Nanobody designs against an Actinomycetes antitoxin

The target was an antitoxin from Actinomycetes, or possibly one domain of it.

Target sequence: MTTESTYSIVEARARLGAIAREVSATREPVAITDHGQTIAILVSPADALELQEMRAQAAYRSRQARGESAGVPHDEAYRRVFGGDEA

Starting nanobody (VHH), numbered sequentially along the chain: QVQLVESGGGLVQAGGTLKLSCAASGSPIGGYRLAWYRQAPGKQRELVASITALGGTYYADSVKGRFTISKDNAENTLYLRMNSLKPEDTAVYYCKATDILDGSFDQYWGQGTQVTVSS

The predicted pose of the binder on its target:
């Protein structure tokens, strides 16, 4: 049993059930590679939901910025709050 | 792309405390899943603790109640506070970041910091 976060496609085919259970238990993503290239990533359902929530928050902030009158663009507002002079 | 540098390791007596830091550069860590792993000589690298982008935490059974993972998005730094250290905690500790926000799930590792716990 391995604690690796990367498996080849051949290894993953042979051990998919065990890998999926480990990903579910630890919430640690696992990359599947073919000849050294990542071709898929297994993630836990909790992390998939978190990504969905992060995307929804970004979309909400975008609608809120457009719905507020006369607001500056997001990147410009960010500079006013957090930015320094970058020559 | 993010680069990770661990620090704070060293030699400590059993029962002692250490605080590890993992300074990130190149990208804000707020969109990353972050984790600490450790590897003792002759053993496989194992997950110690993790923190999701939104703050959910996981701890291995061997460290629950003794270790605390945390992060500071403004300082772009991941932490591991290790209390009640045991000789069995002796290992190289690595931080890992997984890019969740951009959906790539690209993984980045630091070079590691040695923790040695003497009895």
């Amino acid at each position: 049993m391995t604690t690796e976060s990367t498996y080849s496609i051949v290894e993953a085919r042979a051990r998919l059930g065990a890998i999926a259970r480990e990903v579910s238990a630890t919430r640690e993503p696992v990359a599947i590679t073919d000849h050294g290239q990542t071709i898929a990533i297994l993630v836990s359902p909790a992390d998939a939901l978190e990504l969905q929530e992060m995307r929804a928050q970004a979309a909400y902030r975008s609608r809120q910025a457009r719905g507020e009158s006369a607001g500056v663009p997001h990147d410009e507002a960010y500079r006013r709050v957090f930015g320094g002079d970058e020559a | 792309q993010v680069q990770l540098v661990e620090s704070g390791g060293g030699l400590v007596q059993a029962g002692g405390t250490l605080k590890l830091s993992c300074a990130a550069s190149g990208s804000p860590i707020g969109g990353y899943r972050l984790a600490w792993y450790r590897q003792a000589p002759g053993k496989q690298r194992e997950l110690v603790a993790s923190i999701t982008a939104l703050g959910g935490t996981y701890y291995a059974d061997s460290v629950k109640g003794r270790f605390t993972i945390s992060k500071d998005n403004a300082e772009n730094t991941l932490y591991l506070r290790m209390n009640s250290l045991k000789p069995e905690d002796t290992a190289v500790y690595y931080c890992k970041a997984t890019d969740i926000l951009d959906g790539s799930f690209d993984q980045y590792w630091g070079q590691g910091t040695q923790v040695t716990v003497s009895s």

All structures and binding outcomes described here were computed rather than measured.

The first design, G30->S + R33->F in the nanobody's CDR1, scored about level with the starting sequence. It added a small hydroxyl side chain and replaced a positive charge with an aromatic ring. Neither sequence could be placed on the target with confidence, so there were no reliable contacts to compare, and the start remained the best design so far.

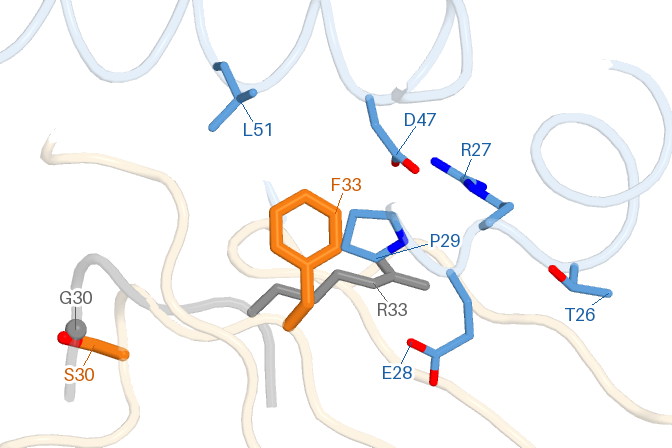
R33->F and G30->S near target T26, R27, E28, P29, D47 and L51, with old side chains in gray, new ones in orange and target residues in blue. These views use one predicted model apiece and draw its polar contacts as dashes; the description keeps to bonds found in a majority of the models.

K96->L + L101->V, both in CDR3, left predicted binding essentially unchanged. One substitution removed a positive charge and the other shortened a hydrophobic side chain. The binding mode stayed uncertain, and the pair was dropped.

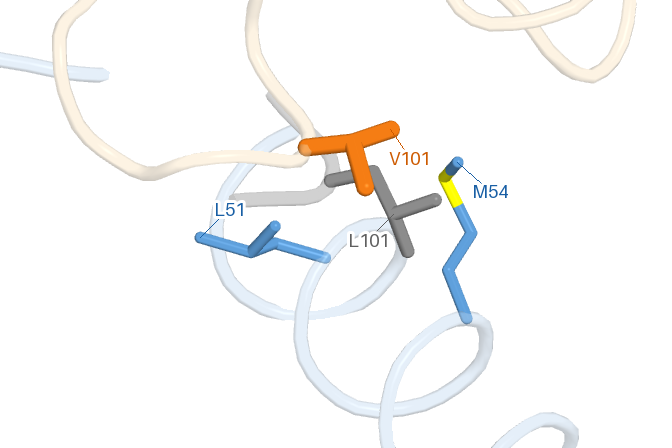
L101->V with target L51 and M54.

R33->E + I100->R scored below the starting design. This reversed a charge in CDR1 and put a charge in place of a hydrophobic residue in CDR3. With no dependable model of either complex, the loss could not be traced to a contact.

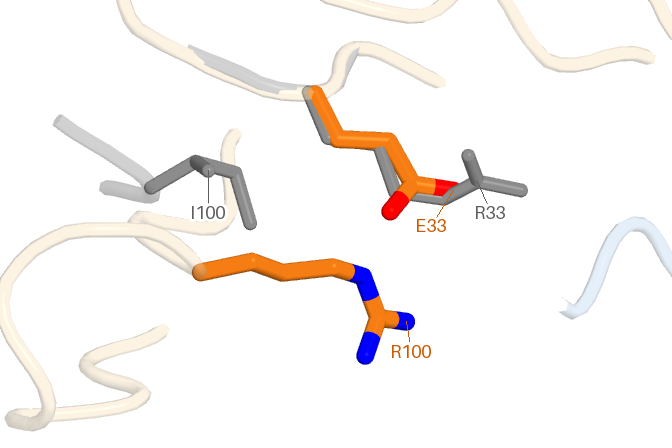
R33->E and I100->R, with the old binder overlaid on the new pose and no target residue near enough to draw.

With L54->K + Y58->H in CDR2, predicted binding was about the same as at the start. Lysine brought a positive charge and histidine a smaller, more polar ring, but the nanobody still had no well-defined position on the target. Neither was kept.

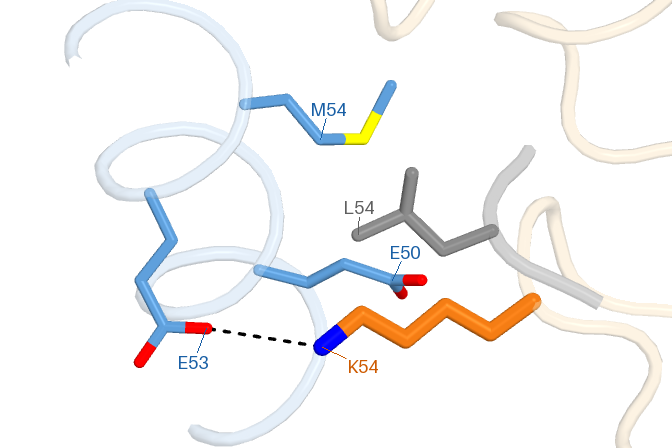
L54->K with target E50, E53 and M54.

S50->D + I100->L was predicted to weaken binding relative to the start. The design added an acid to CDR2 and moved the branch point of a hydrophobic CDR3 side chain. Its placement was too uncertain to show which mattered.

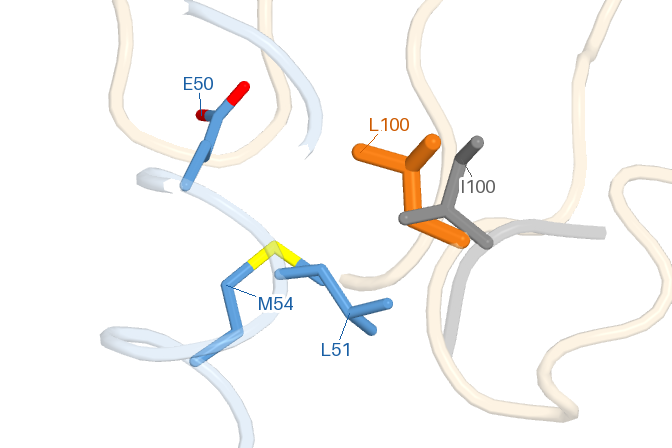
I100->L with target E50, L51 and M54.

The CDR3 pair K96->D + I100->R underperformed the starting design in silico. Again no reliable contacts were available to explain it. Every design that had replaced I100 so far had scored lower, hinting that isoleucine was useful there, though another substitution always accompanied the change.

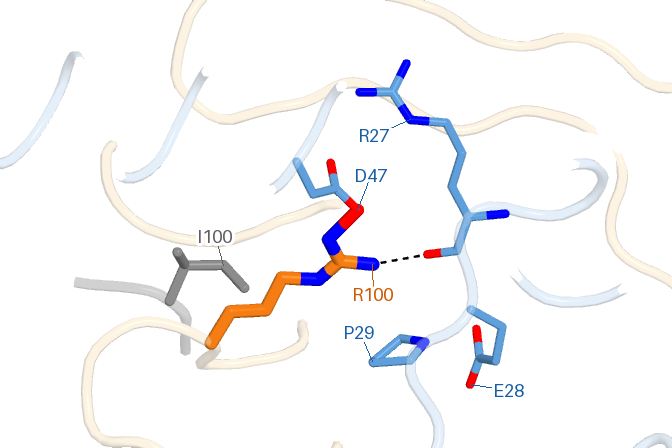
I100->R with target R27, E28, P29 and D47, the old binder overlaid on the new pose.

R33->N + S104->V made no appreciable difference to predicted binding. A neutral amide in CDR1 and a small hydrophobic group in CDR3 left the binding mode unresolved, and both were set aside.

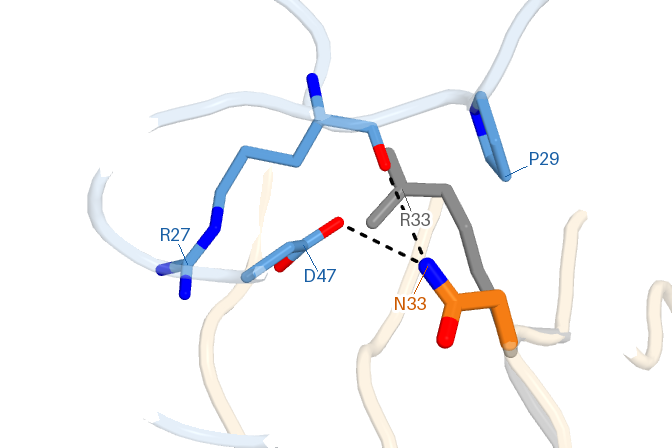
R33->N with target R27, P29 and D47, the old binder overlaid on the new pose.

Y58->N + F105->Y scored on a par with the start. CDR2 lost an aromatic ring and a CDR3 ring gained a hydroxyl, without a convincing complex emerging. The starting sequence was still the best design so far.

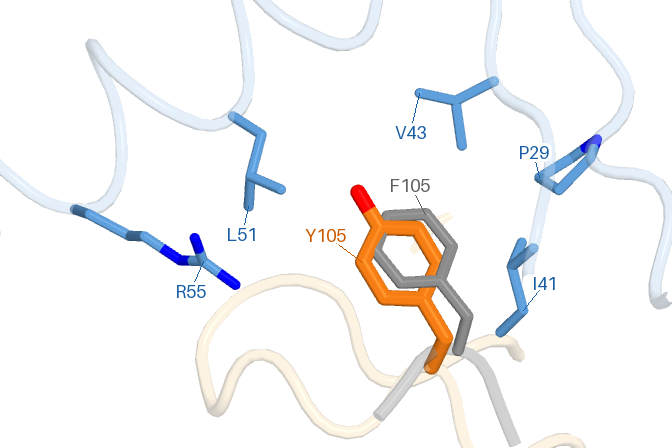
F105->Y with target P29, I41, V43, L51 and R55.

R33->F + A53->P was predicted to bind far more tightly than the starting design, and the nanobody now took a defined position on the target. In CDR1, F33 lay against target P29, D47 and L51, while P53 in CDR2 rested on target M54. Phenylalanine plausibly suited the nonpolar surface of P29 and L51 better than arginine, and proline may have stiffened CDR2 while offering a nonpolar ring to the methionine. F33 had not helped when paired with G30->S, which suggested that P53 was needed, although it was never tested alone. This became the best design so far.

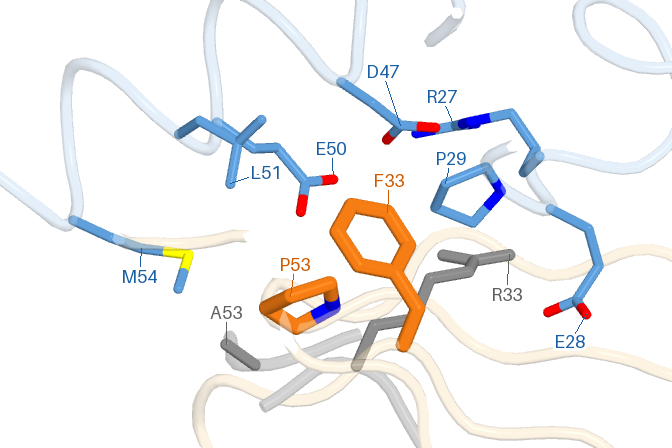
R33->F and A53->P with target R27, E28, P29, D47, E50, L51 and M54.

Predicted binding was much weaker with I100->Y + D102->Y in CDR3. In the best design so far, I100 sat against a hydrophobic patch formed by target P29, I41 and L51, and D102 only grazed target R55. With the tyrosines, the defined binding mode disappeared. A large ring may not have fitted where isoleucine did, though losing the acid near R55 could also have contributed. The pair was discarded.

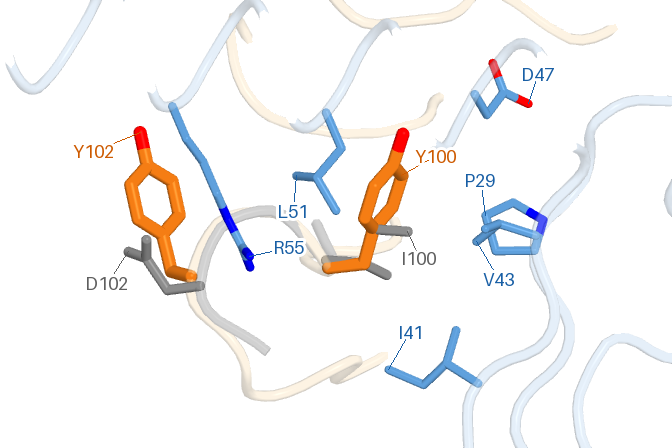
I100->Y and D102->Y with target P29, I41, V43, D47, L51 and R55.

G31->Y + S50->R scored below the best design so far. In CDR1, Y31 made fuller contact with target M54 than glycine had. In CDR2, S50 had hydrogen-bonded to the backbone of target T26 and lain against E28. Arginine instead met target R27, hydrogen-bonding to its backbone, and formed a salt bridge with target D47.

Around it, binder T52 shifted from target R27 to E50, binder F33 lost target P29, and framework L47 lost target E28. The long arginine probably disturbed the fit along the target's R27–P29 loop, at a cost the new salt bridge did not repay.

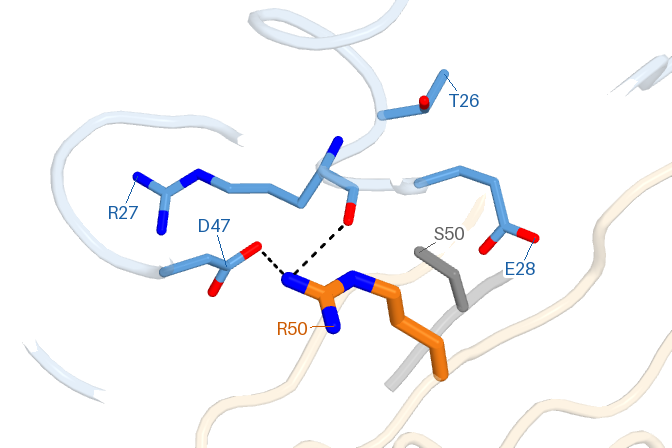
S50->R with target T26, R27, E28 and D47.

G30->S + L54->R was predicted to strengthen binding and was carried forward. Position 30 in CDR1 made no lasting target contact as either residue. In CDR2, L54 had lain against E50 and E53, both acidic residues on a target helix. Arginine kept the contact and backbone hydrogen bond with E50 and added a salt bridge to E53.

Elsewhere, binder I100 gained a backbone hydrogen bond to target R55, while binder T52 lost its hydrogen bond to E50. Charge pairing was the likeliest source of the gain, though it was not isolated. Lysine at 54 had brought no benefit earlier, but that design lacked a defined binding mode.

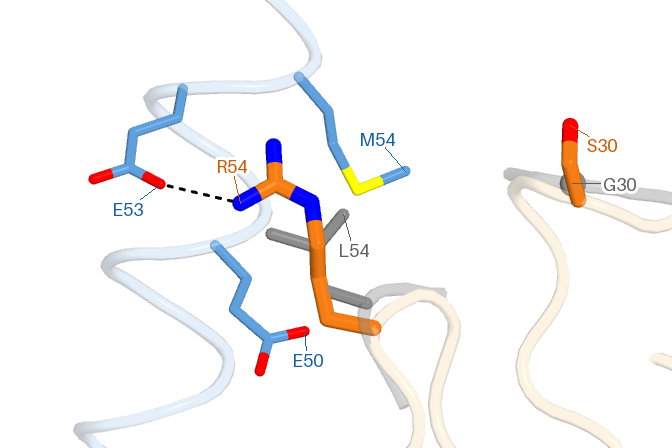
L54->R and G30->S with target E50, E53 and M54.

G56->R + I100->T underperformed the new best design in silico. In CDR2, R56 formed a salt bridge with target E50 but also pressed against the like-charged target R27, which glycine had only brushed. In CDR3, T100 kept target P29 and the backbone hydrogen bond to R55 but no longer reached I41 or L51, and binder F105 lost contact with target S5. Both charge repulsion and poorer coverage of the hydrophobic patch by the smaller, polar threonine could explain the decline.

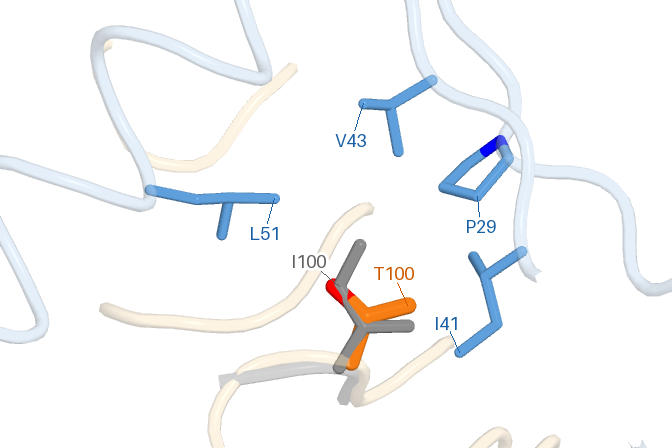
I100->T with target P29, I41, V43 and L51.

L101->V + G103->M in CDR3 was predicted to bind more weakly than the best design so far. L101 had lain against target M54 and R55, with a backbone hydrogen bond to R55. The shorter valine lost that bond and only skimmed target L51 and M54. M103 found no steady partner, where glycine had lightly touched target I41 and R55.

Binder K96 gained a hydrogen bond to target S5, but framework Y37 lost one to target E28. Leucine's reach seemed useful once the nanobody was seated on the helix, although the methionine may also have reshaped CDR3.

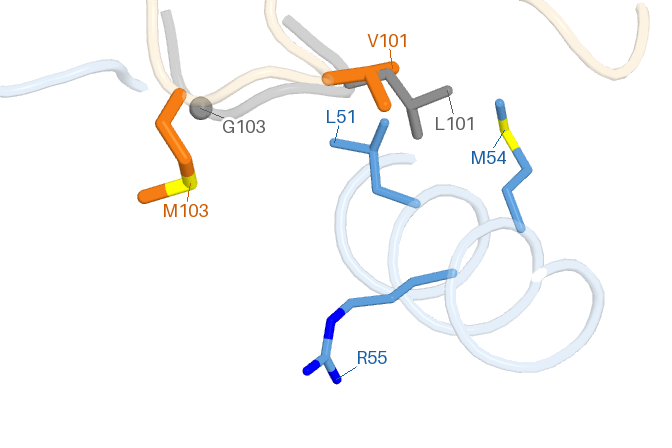
L101->V and G103->M with target L51, M54 and R55.

For F33->Y + R54->L, predicted binding was weaker than for the best design so far. Y33 retained target P29 and D47 but lost L51, perhaps because its hydroxyl fitted poorly by that nonpolar surface. L54 lay against target E50, E53 and M54, without the salt bridge or backbone hydrogen bond that R54 had made.

Binder Y37 also lost its hydrogen bond to target E28, and binder I100 and L101 lost their hydrogen bond and packing, respectively, with target R55. The result agreed with a preference for F33 and R54 without separating their effects.

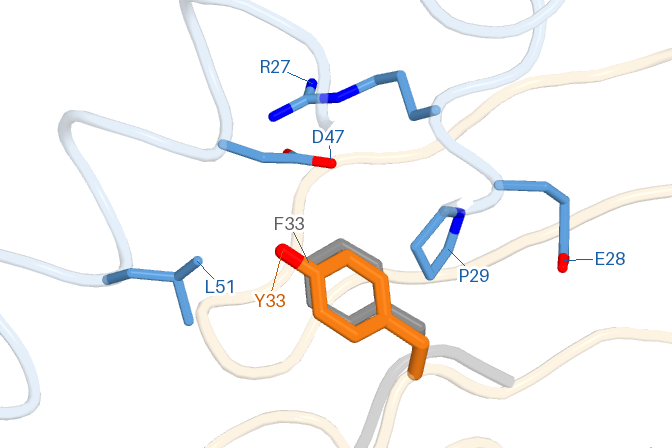
F33->Y with target R27, E28, P29, D47 and L51.

T52->S + D106->N scored about even with the best design so far and was not adopted. In CDR2, T52 had rested against target R27, whereas serine, lacking the methyl group, hydrogen-bonded to target E50. The two interactions may have been of similar value. Position 106 in CDR3 had no consistent target contact before or after.

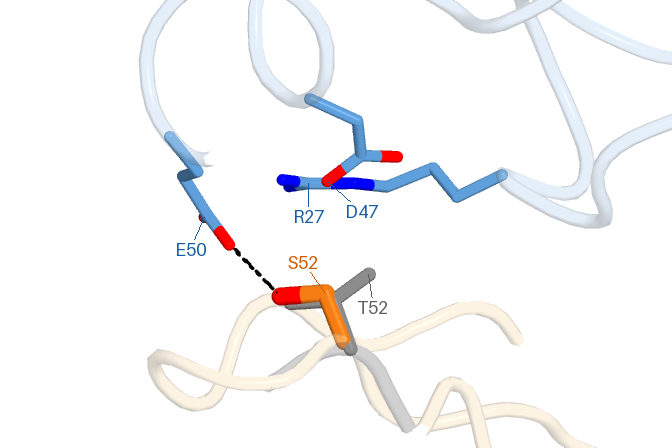
T52->S with target R27, D47 and E50.

Y32->L + Y58->R outperformed the best design so far in silico and replaced it. Neither residue at CDR1 position 32 held a contact with the target. In CDR2, Y58 had lain against target A25 and T26 at the end of a helix, and arginine kept both while extending to target R27. Framework Y37 gained contact with target T3 and CDR3 T98 with target P29, while framework L47 lost target E28.

The contacts only partly explained the gain, since R58 brought its positive charge close to that of R27. The extra packing may have outweighed the repulsion, or L32 may have helped indirectly by changing how the loops sat.

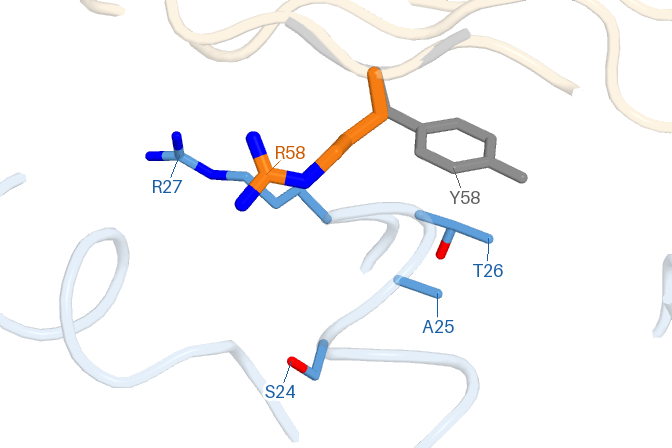
Y58->R with target S24, A25, T26 and R27, the old binder overlaid on the new pose.

L34->T + R54->G was predicted to weaken binding against that design. Position 34 in CDR1 made only glancing contact with target E28 either way. Glycine at 54 offered a backbone hydrogen bond to target E50 but gave up arginine's packing on E50 and its salt bridge to E53. Framework R45 gained contact with target T3. As with R54->L, losing the salt bridge accompanied a lower score, though threonine could also have unsettled the nanobody's own packing.

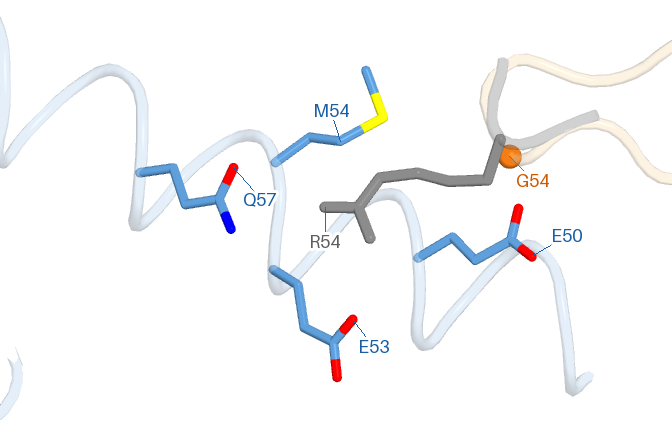
R54->G with target E50, E53, M54 and Q57.

G31->L + S104->E left predicted binding about where it was, and neither substitution was retained. In CDR1, L31 packed against target M54, which glycine had hardly reached. Position 104 in CDR3 stayed at the fringe of target I41, and framework R45 lost a backbone hydrogen bond to target T3. Neither leucine nor the earlier tyrosine at 31 had come with an improvement, suggesting that extra contact with M54 from there offered little.

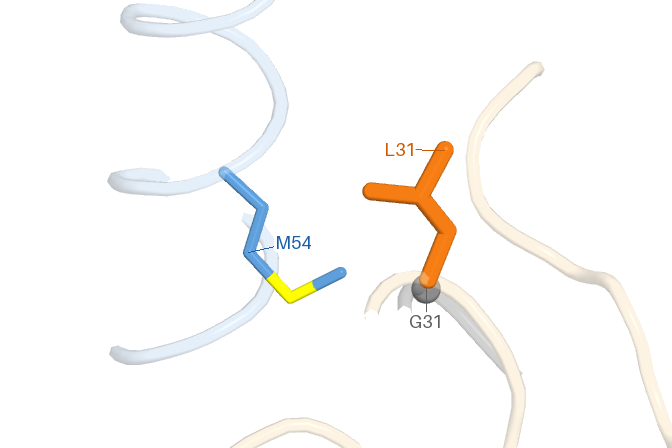
G31->L with target M54.

The best design overall carried G30->S + Y32->L + R33->F + A53->P + L54->R + Y58->R. It was predicted to bind far more tightly than the start, with moderate confidence in the modelled interface.

Final nanobody sequence: QVQLVESGGGLVQAGGTLKLSCAASGSPISGLFLAWYRQAPGKQRELVASITPRGGTRYADSVKGRFTISKDNAENTLYLRMNSLKPEDTAVYYCKATDILDGSFDQYWGQGTQVTVSS

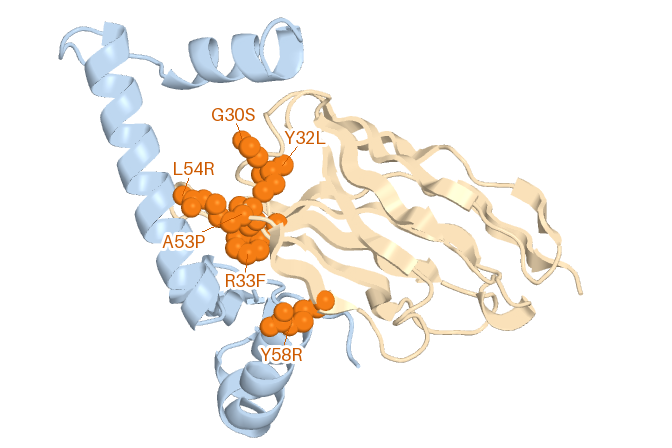
The whole final complex, with the target in pale blue, the binder in pale orange and side chains that differ from the start as orange spheres.

Overall, the predictions favored a binder that covered the target's nonpolar surface around P29, I41, L51 and M54 with closely fitting hydrophobic side chains. On the nanobody these were phenylalanine at 33, proline at 53, isoleucine at 100 and leucine at 101, with backbone hydrogen bonds from the last two to target R55. Binder F105 extended the coverage over target S5, P29, V30, A31 and I41.

Around that patch, the predictions favored arginine at binder 54 facing target E50 and E53, a small hydroxyl at 50 to reach the backbone of target T26, and arginine at 58 lying along target A25 to R27. Target E28 was met by a salt bridge from binder K96 and a hydrogen bond from framework Y37.

The changes to avoid, by these predictions, were tyrosine or threonine at binder 100, a shorter side chain at 101, tyrosine at 33, loss of the charge at 54, and arginine at 50 or 56, where new salt bridges came with lost contacts or nearby repulsion. Because substitutions were always tested in pairs, each of these preferences remained an inference.